Q: The target is the archaeal divalent-cation tolerance protein CutA: MKQEDLLIILTTFGDRKDAERISKELLRKKLCACIQLIKISCSLYWWRNKIESSEEWLCIIKTRLGLYKKLEEELSNCHPYKTPEIVSIKAEEVSSEYLEWLYSVVR
The starting design is a 75-residue minibinder: RRYLLFVLKPEKEDVVYEGPYGRYRLMFSIIVNADSIEEAVKKALEEAKKRGVKPAKITVIDLDDEGRSESLFIN

Modelled complex:
Amino acid sequence: MKQEDLLIILTTFGDRKDAERISKELLRKKLCACIQLIKISCSLYWWRNKIESSEEWLCIIKTRLGLYKKLEEELSNCHPYKTPEIVSIKAEEVSSEYLEWLYSVVR
Amino acid sequence: RRYLLFVLKPEKEDVVYEGPYGRYRLMFSIIVNADSIEEAVKKALEEAKKRGVKPAKITVIDLDDEGRSESLFIN
């Protein structure tokens, strides 16, 4: 109710322009408070009995737990991939000042 | 060089993804010193074996790459 936790969402894009464009849209809609874009040196995955590699960009999205469903829906609708990578992590502890700021800027 | 690696498995065991995408669960992360991405991945795979984890995806981030990150927010 009053004590919503910080939710950290990880998602990846294959193109920096898509990562930036979609991140700015999420922020504009106030679905999250801030996003870090991180260049991934490489992503390795097993596919068809082979190890494949790709270049990706990681978005670290900070939002409140109550916005998860809306944010997930927006990512699924806007993400260029059919099945985007979405990993959510609930923060164990958050400074009061940071949490207060986050609640003041998101929906 | 310092590398941060995320070792990931599909959220559901019986799901097969096309390519690097899908819903994953973070099994663990590890920071290693290595001279190459190949060496860093070997160290992460050794740790996965110790933990009984069979990875489906490994994400590698070079922590010594200046300019690897940007912050976006609206005031």
Where do they meet?

A: Mainly along the target's strands from Ile35 to Trp46, which pair with the binder's third and fourth strands through backbone hydrogen bonds. A binder loop around position 20 reaches target Tyr45, Tyr81 and Thr83. All structures and binding effects here are computed, not measured.

Q: What does L72I/F73L do in the binder's fourth strand?

A: It is predicted to be neutral, so the starting design stays. Ile72 keeps the backbone bond to target Ile35 and packing against Leu37, adding Glu20 and Leu27. Leu73 meets target Cys34 as phenylalanine does. Similar hydrophobic side chains seem acceptable here.

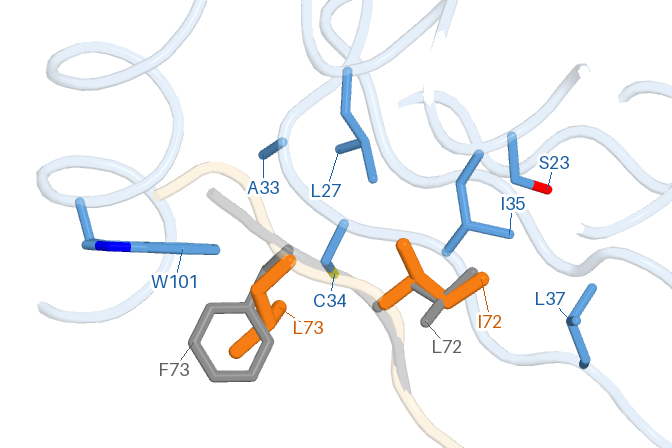
L72I/F73L near target Cys34, Ile35 and Leu37, with old side chains gray, new ones orange and target residues blue. These views use one predicted model apiece and draw its polar contacts as dashes; the text counts only contacts that most of the models share.

Q: And Y21N/I58M?

A: This variant ranks better and becomes the working design. Loop residue Asn21 still touches target Tyr81, while Met58, in the third strand, still pairs with target Leu44 and rests against Trp46. Binder Arg23 gains contact with target Ile86. Flexible methionine may fit better, but neither substitution can be credited alone.

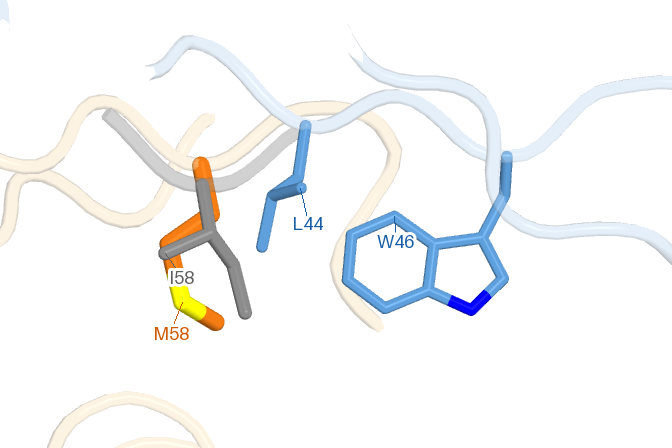
I58M beside target Leu44 and Trp46.

Q: How does P20S/L72F compare?

A: It ranks about level and is not kept. In the loop, Ser20 trades target Glu56 for Tyr81, and the larger Phe72 reaches target Glu20, Lys24 and Leu37. Binder Asn21 and Gly22 lose contacts, however, which may offset the additions.

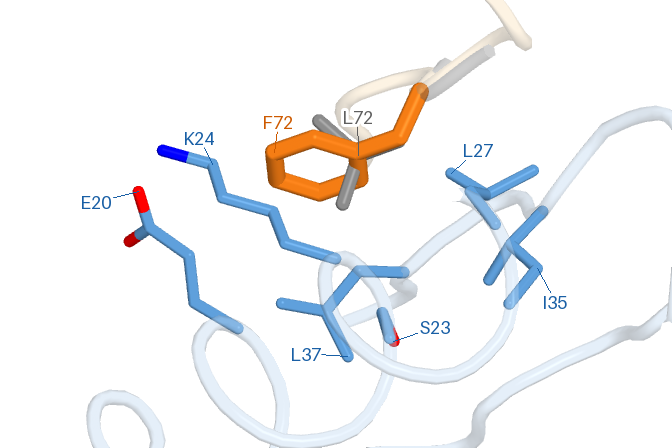
L72F among target Glu20, Lys24 and Leu37.

Q: What about P55A/S71A?

A: A predicted loss, with no reliable pose. In the working design, loop residue Pro55 lies against target Trp46 and strand residue Ser71 hydrogen-bonds to target Gln36. Alanine has neither the ring nor the hydroxyl, and either absence could matter.

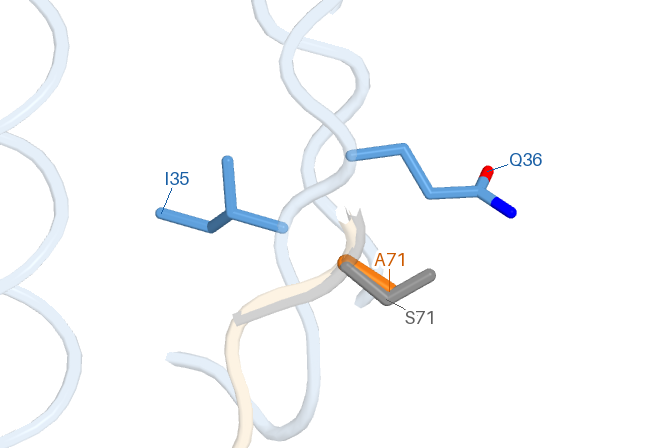
S71A near target Ile35 and Gln36.

Q: What happens with M27P, in the second strand?

A: It ranks worse, and the complex cannot be placed confidently. Met27 has no consistent target contact. Proline lacks the backbone NH used in strand pairing, so it may disturb the binder's own sheet.

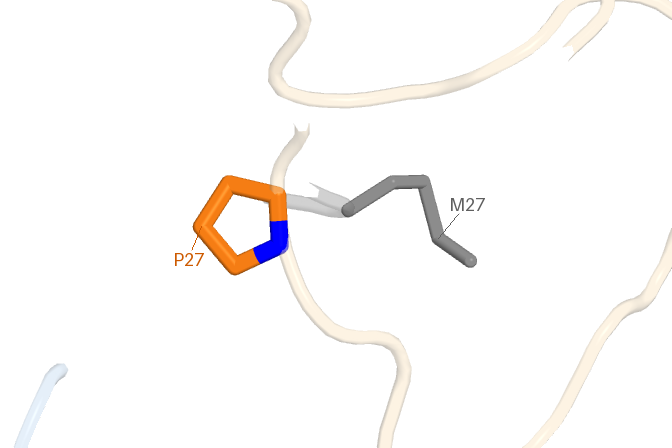
M27P, with no target residue close enough to draw.

Q: And V41I/A56H?

A: The pair is predicted to be deleterious, with an uncertain pose. Val41, in the binder's helix, normally touches target Leu44, and Ala56, in the third strand, pairs with the backbone of target Trp46. Both replacements are larger, so crowding is possible.

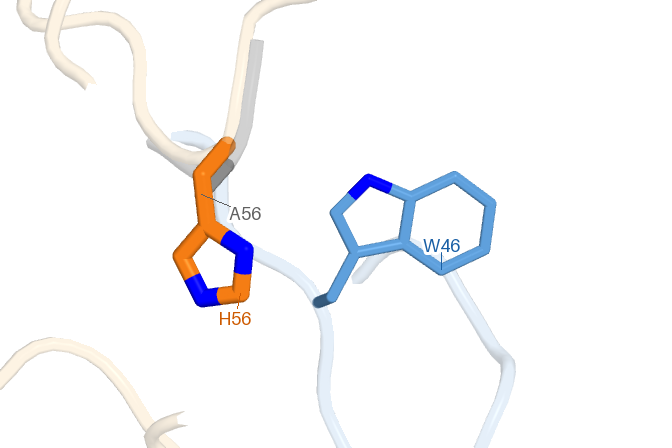
A56H next to target Trp46.

Q: How does V16E/T59E fare?

A: It brings a predicted gain and is carried forward. Val16 has no regular partner, whereas Glu16 reaches from its loop to target Trp47 and hydrogen-bonds to the backbone of Arg48. Strand residue Glu59 keeps the packing on target Ile40 but sits near the like charges of Glu56 and Glu85. The new loop contacts may outweigh that repulsion, though the substitutions are not separated.

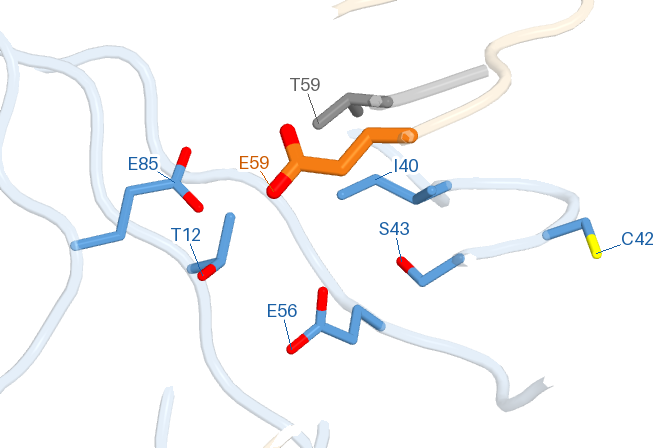
T59E near target Ile40, Glu56 and Glu85.

Q: What about A56V/S69M?

A: This variant ranks worse. Val56 preserves the backbone bond to target Trp46, and Met69 packs against target Gln36 and Ile38, where serine only grazes the surface. Binder Glu16 and Glu18 lose their contacts around target Trp47, which may cost more than methionine adds.

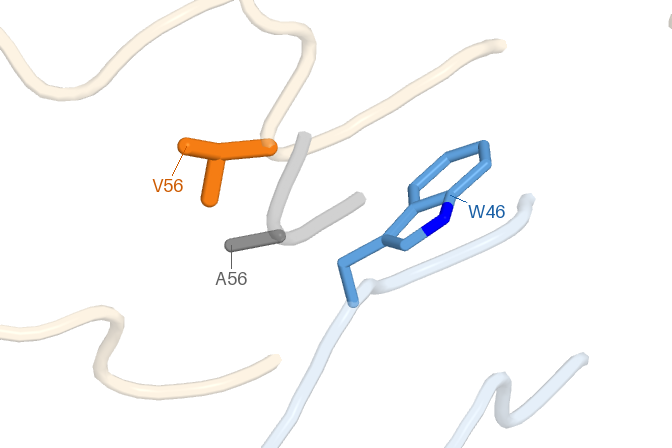
A56V alongside target Trp46.

Q: And E59D, which shortens the acid by one carbon?

A: It is expected to reduce affinity sharply. Asp59 still touches target Ile40, gains a hydrogen bond to Ser43 and remains near Glu85. Yet binder Glu16 loses target Trp47 and Arg48, and binder Arg23 loses its bond to target Pro84. With charge unchanged, length seems to matter, perhaps through how the binder sits.

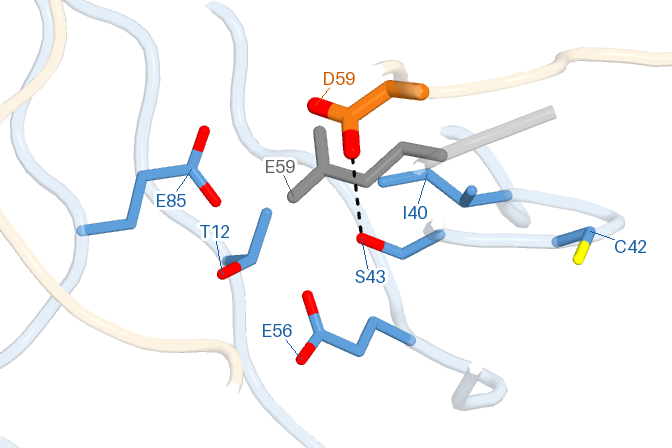
E59D near target Ile40, Ser43 and Glu85.

Q: What does K57Y/V60T do in the third strand?

A: It gives a large predicted loss and no dependable pose. Lys57 lies against target Tyr45 and forms salt bridges with Glu56 and Glu85, which tyrosine cannot do. Threonine also puts a hydroxyl where Val60 meets target Cys42. Either could contribute.

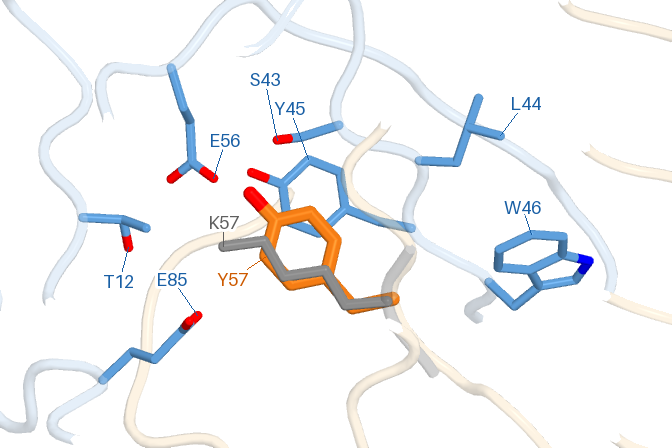
K57Y laid onto the earlier design's pose, near target Tyr45, Glu56 and Glu85.

Q: And P10A/A56V?

A: This pair is predicted to be beneficial and joins the working design. Position 10, in the first strand, has no lasting target contact either way, and Val56 retains the bond to target Trp46, so contacts do not explain the gain. A56V appears in both a loss and a gain, leaving its own effect unclear.

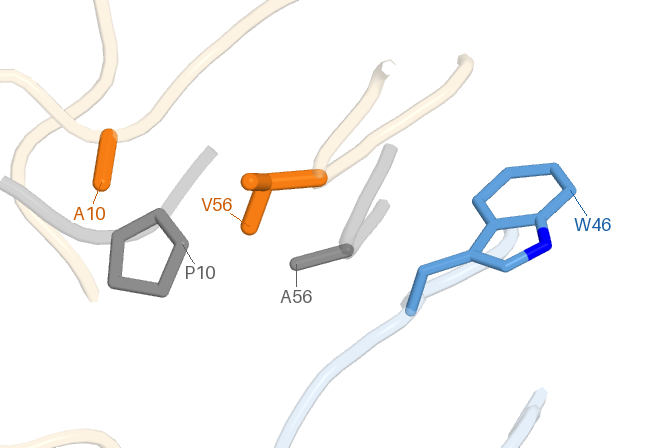
A56V/P10A, with target Trp46.

Q: How about E18K/K57L?

A: It ranks far worse, with no trustworthy pose. Loop residue Glu18, which only brushes target Trp47, reverses charge, and Leu57 cannot form salt bridges with target Glu56 and Glu85. Both variants lacking Lys57 fare badly, suggesting its charge matters, though each has another substitution.

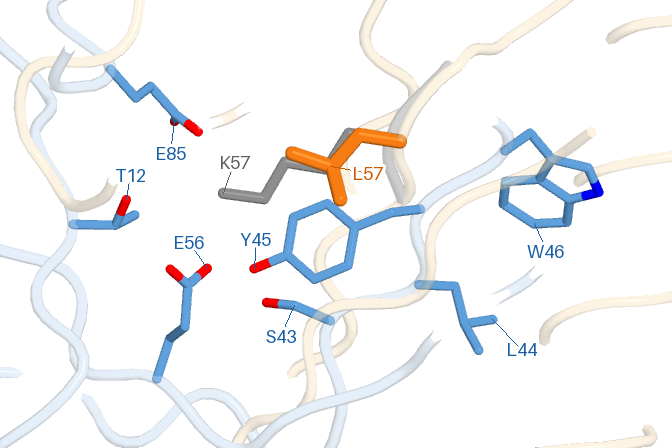
K57L overlaid on the earlier design's pose, near target Tyr45, Glu56 and Glu85.

Q: What comes of Y17V/I61F?

A: A predicted loss. Loop position 17 skims target Trp47 either way. In the third strand, Phe61 adds target Leu58 to the existing contacts with Ile38 and Ile40, and binder Glu16 gains a salt bridge with target Arg48. These additions leave the loss unexplained.

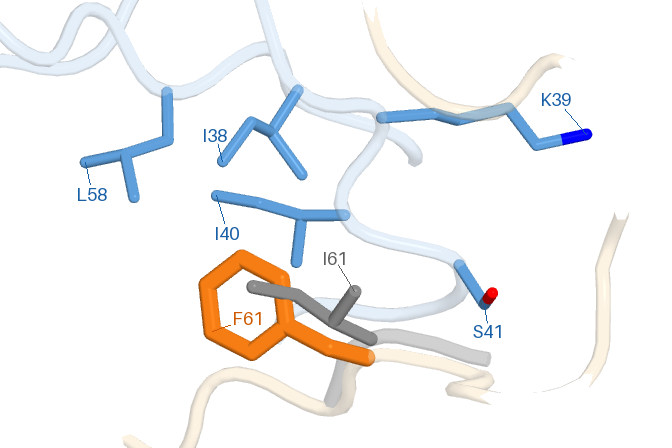
I61F among target Ile38, Ile40 and Leu58.

Q: And L8F, in the first strand?

A: It is expected to reduce affinity. Phe8 presses against target Glu85, which leucine hardly reaches. Binder Tyr24 shifts from target Glu85 to Tyr45, and binder Gly22 loses its backbone bond to target Thr83. The ring may be displacing its neighbours.

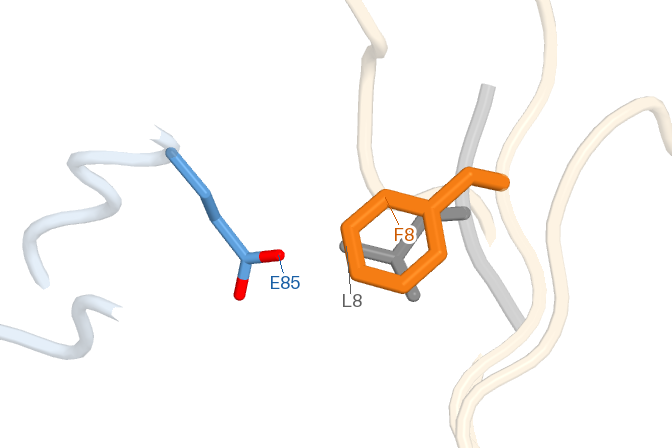
L8F beside target Glu85.

Q: What does G19Q do in the loop?

A: It is expected to enhance affinity and enters the working design. Glycine scarcely reaches the target, whereas Gln19 packs against target Tyr45 and Glu52 and hydrogen-bonds to Glu52. Binder Tyr17 also gains target Thr83, and binder Pro55 gains target Trp46. A long side chain ending in an amide seems to suit this aromatic and acidic patch.

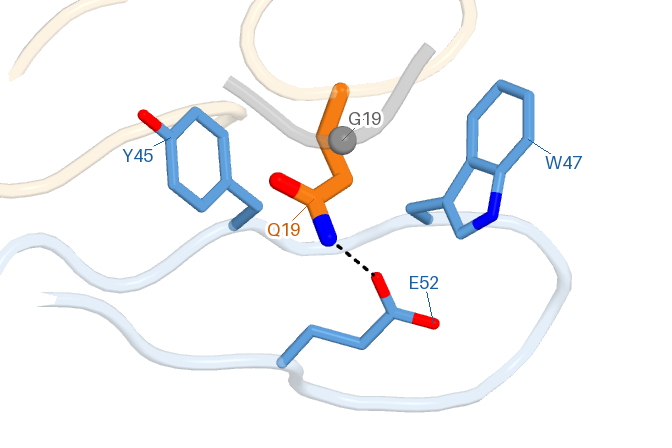
G19Q near target Tyr45, Trp47 and Glu52.

Q: And Q19G/D64E?

A: The variant ranks much worse. Gly19 gives up target Glu52 and only grazes Tyr45, while loop position 64 makes no regular contact as either acid. Losing glutamine is the likelier cause, given the effect of G19Q alone.

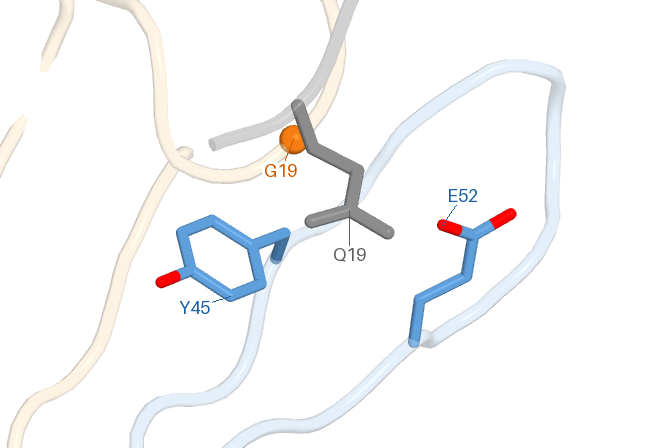
Q19G near target Tyr45 and Glu52.

Q: What about Q19G/M27P?

A: This too is a large predicted loss. The bond to target Glu52 disappears, and binder Glu16 and Tyr17 lose target Trp47 and Thr83, respectively. Pro27 makes no consistent contact but ranks worse on its own, so both substitutions probably contribute.

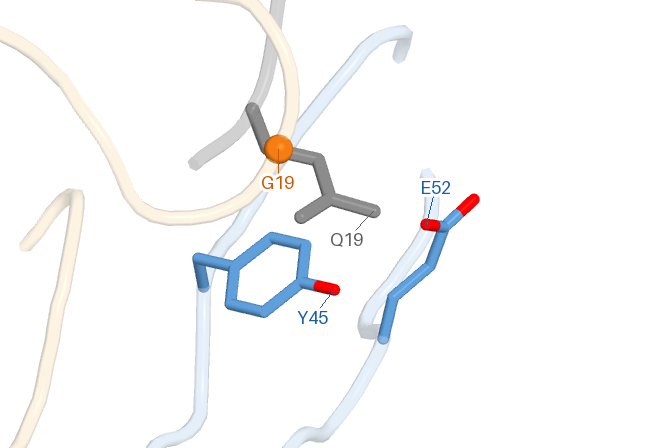
Q19G, with target Tyr45 and Glu52.

Q: Which design ranks best overall?

A: The one carrying P10A/V16E/G19Q/Y21N/A56V/I58M/T59E: RRYLLFVLKAEKEDVEYEQPNGRYRLMFSIIVNADSIEEAVKKALEEAKKRGVKPVKMEVIDLDDEGRSESLFIN
It ranks far better than the start, and its predicted interface is confident.

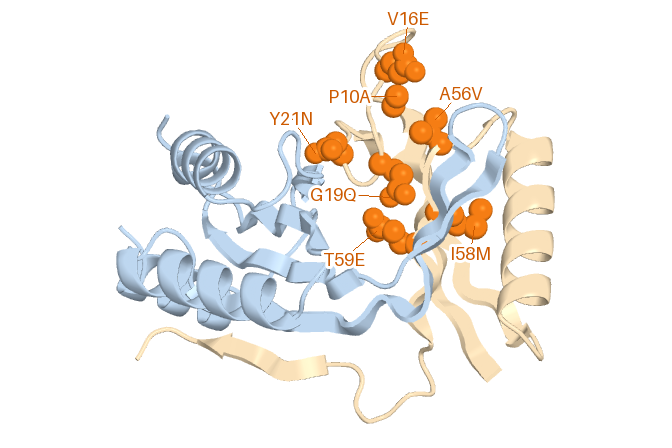
The final complex, with the target pale blue, the binder pale orange and side chains that differ from the start as orange spheres.

Q: So what does this target want from a binder?

A: The predictions favor backbone pairing through binder positions 56, 58 and 60 and again through 68, 70, 72 and 74. Hydrophobic side chains at 58, 60 and 61 cover target Leu44, Trp46, Cys42, Ile38 and Ile40, while 72 and 73 appear to accept several hydrophobic shapes.

They also favor a positive residue at binder position 57, facing target Glu56 and Glu85, and glutamate over aspartate at 59. In the binder's loop, Gln19 against target Tyr45 and Glu52 has the clearest support, with Glu16 on target Trp47 less certain.

They disfavor proline at binder position 27, phenylalanine at 8 and glycine at 19. Removing Lys57, or Pro55 and Ser71 together, also looks risky, as does added bulk that gains a local contact while the loop loses its hold.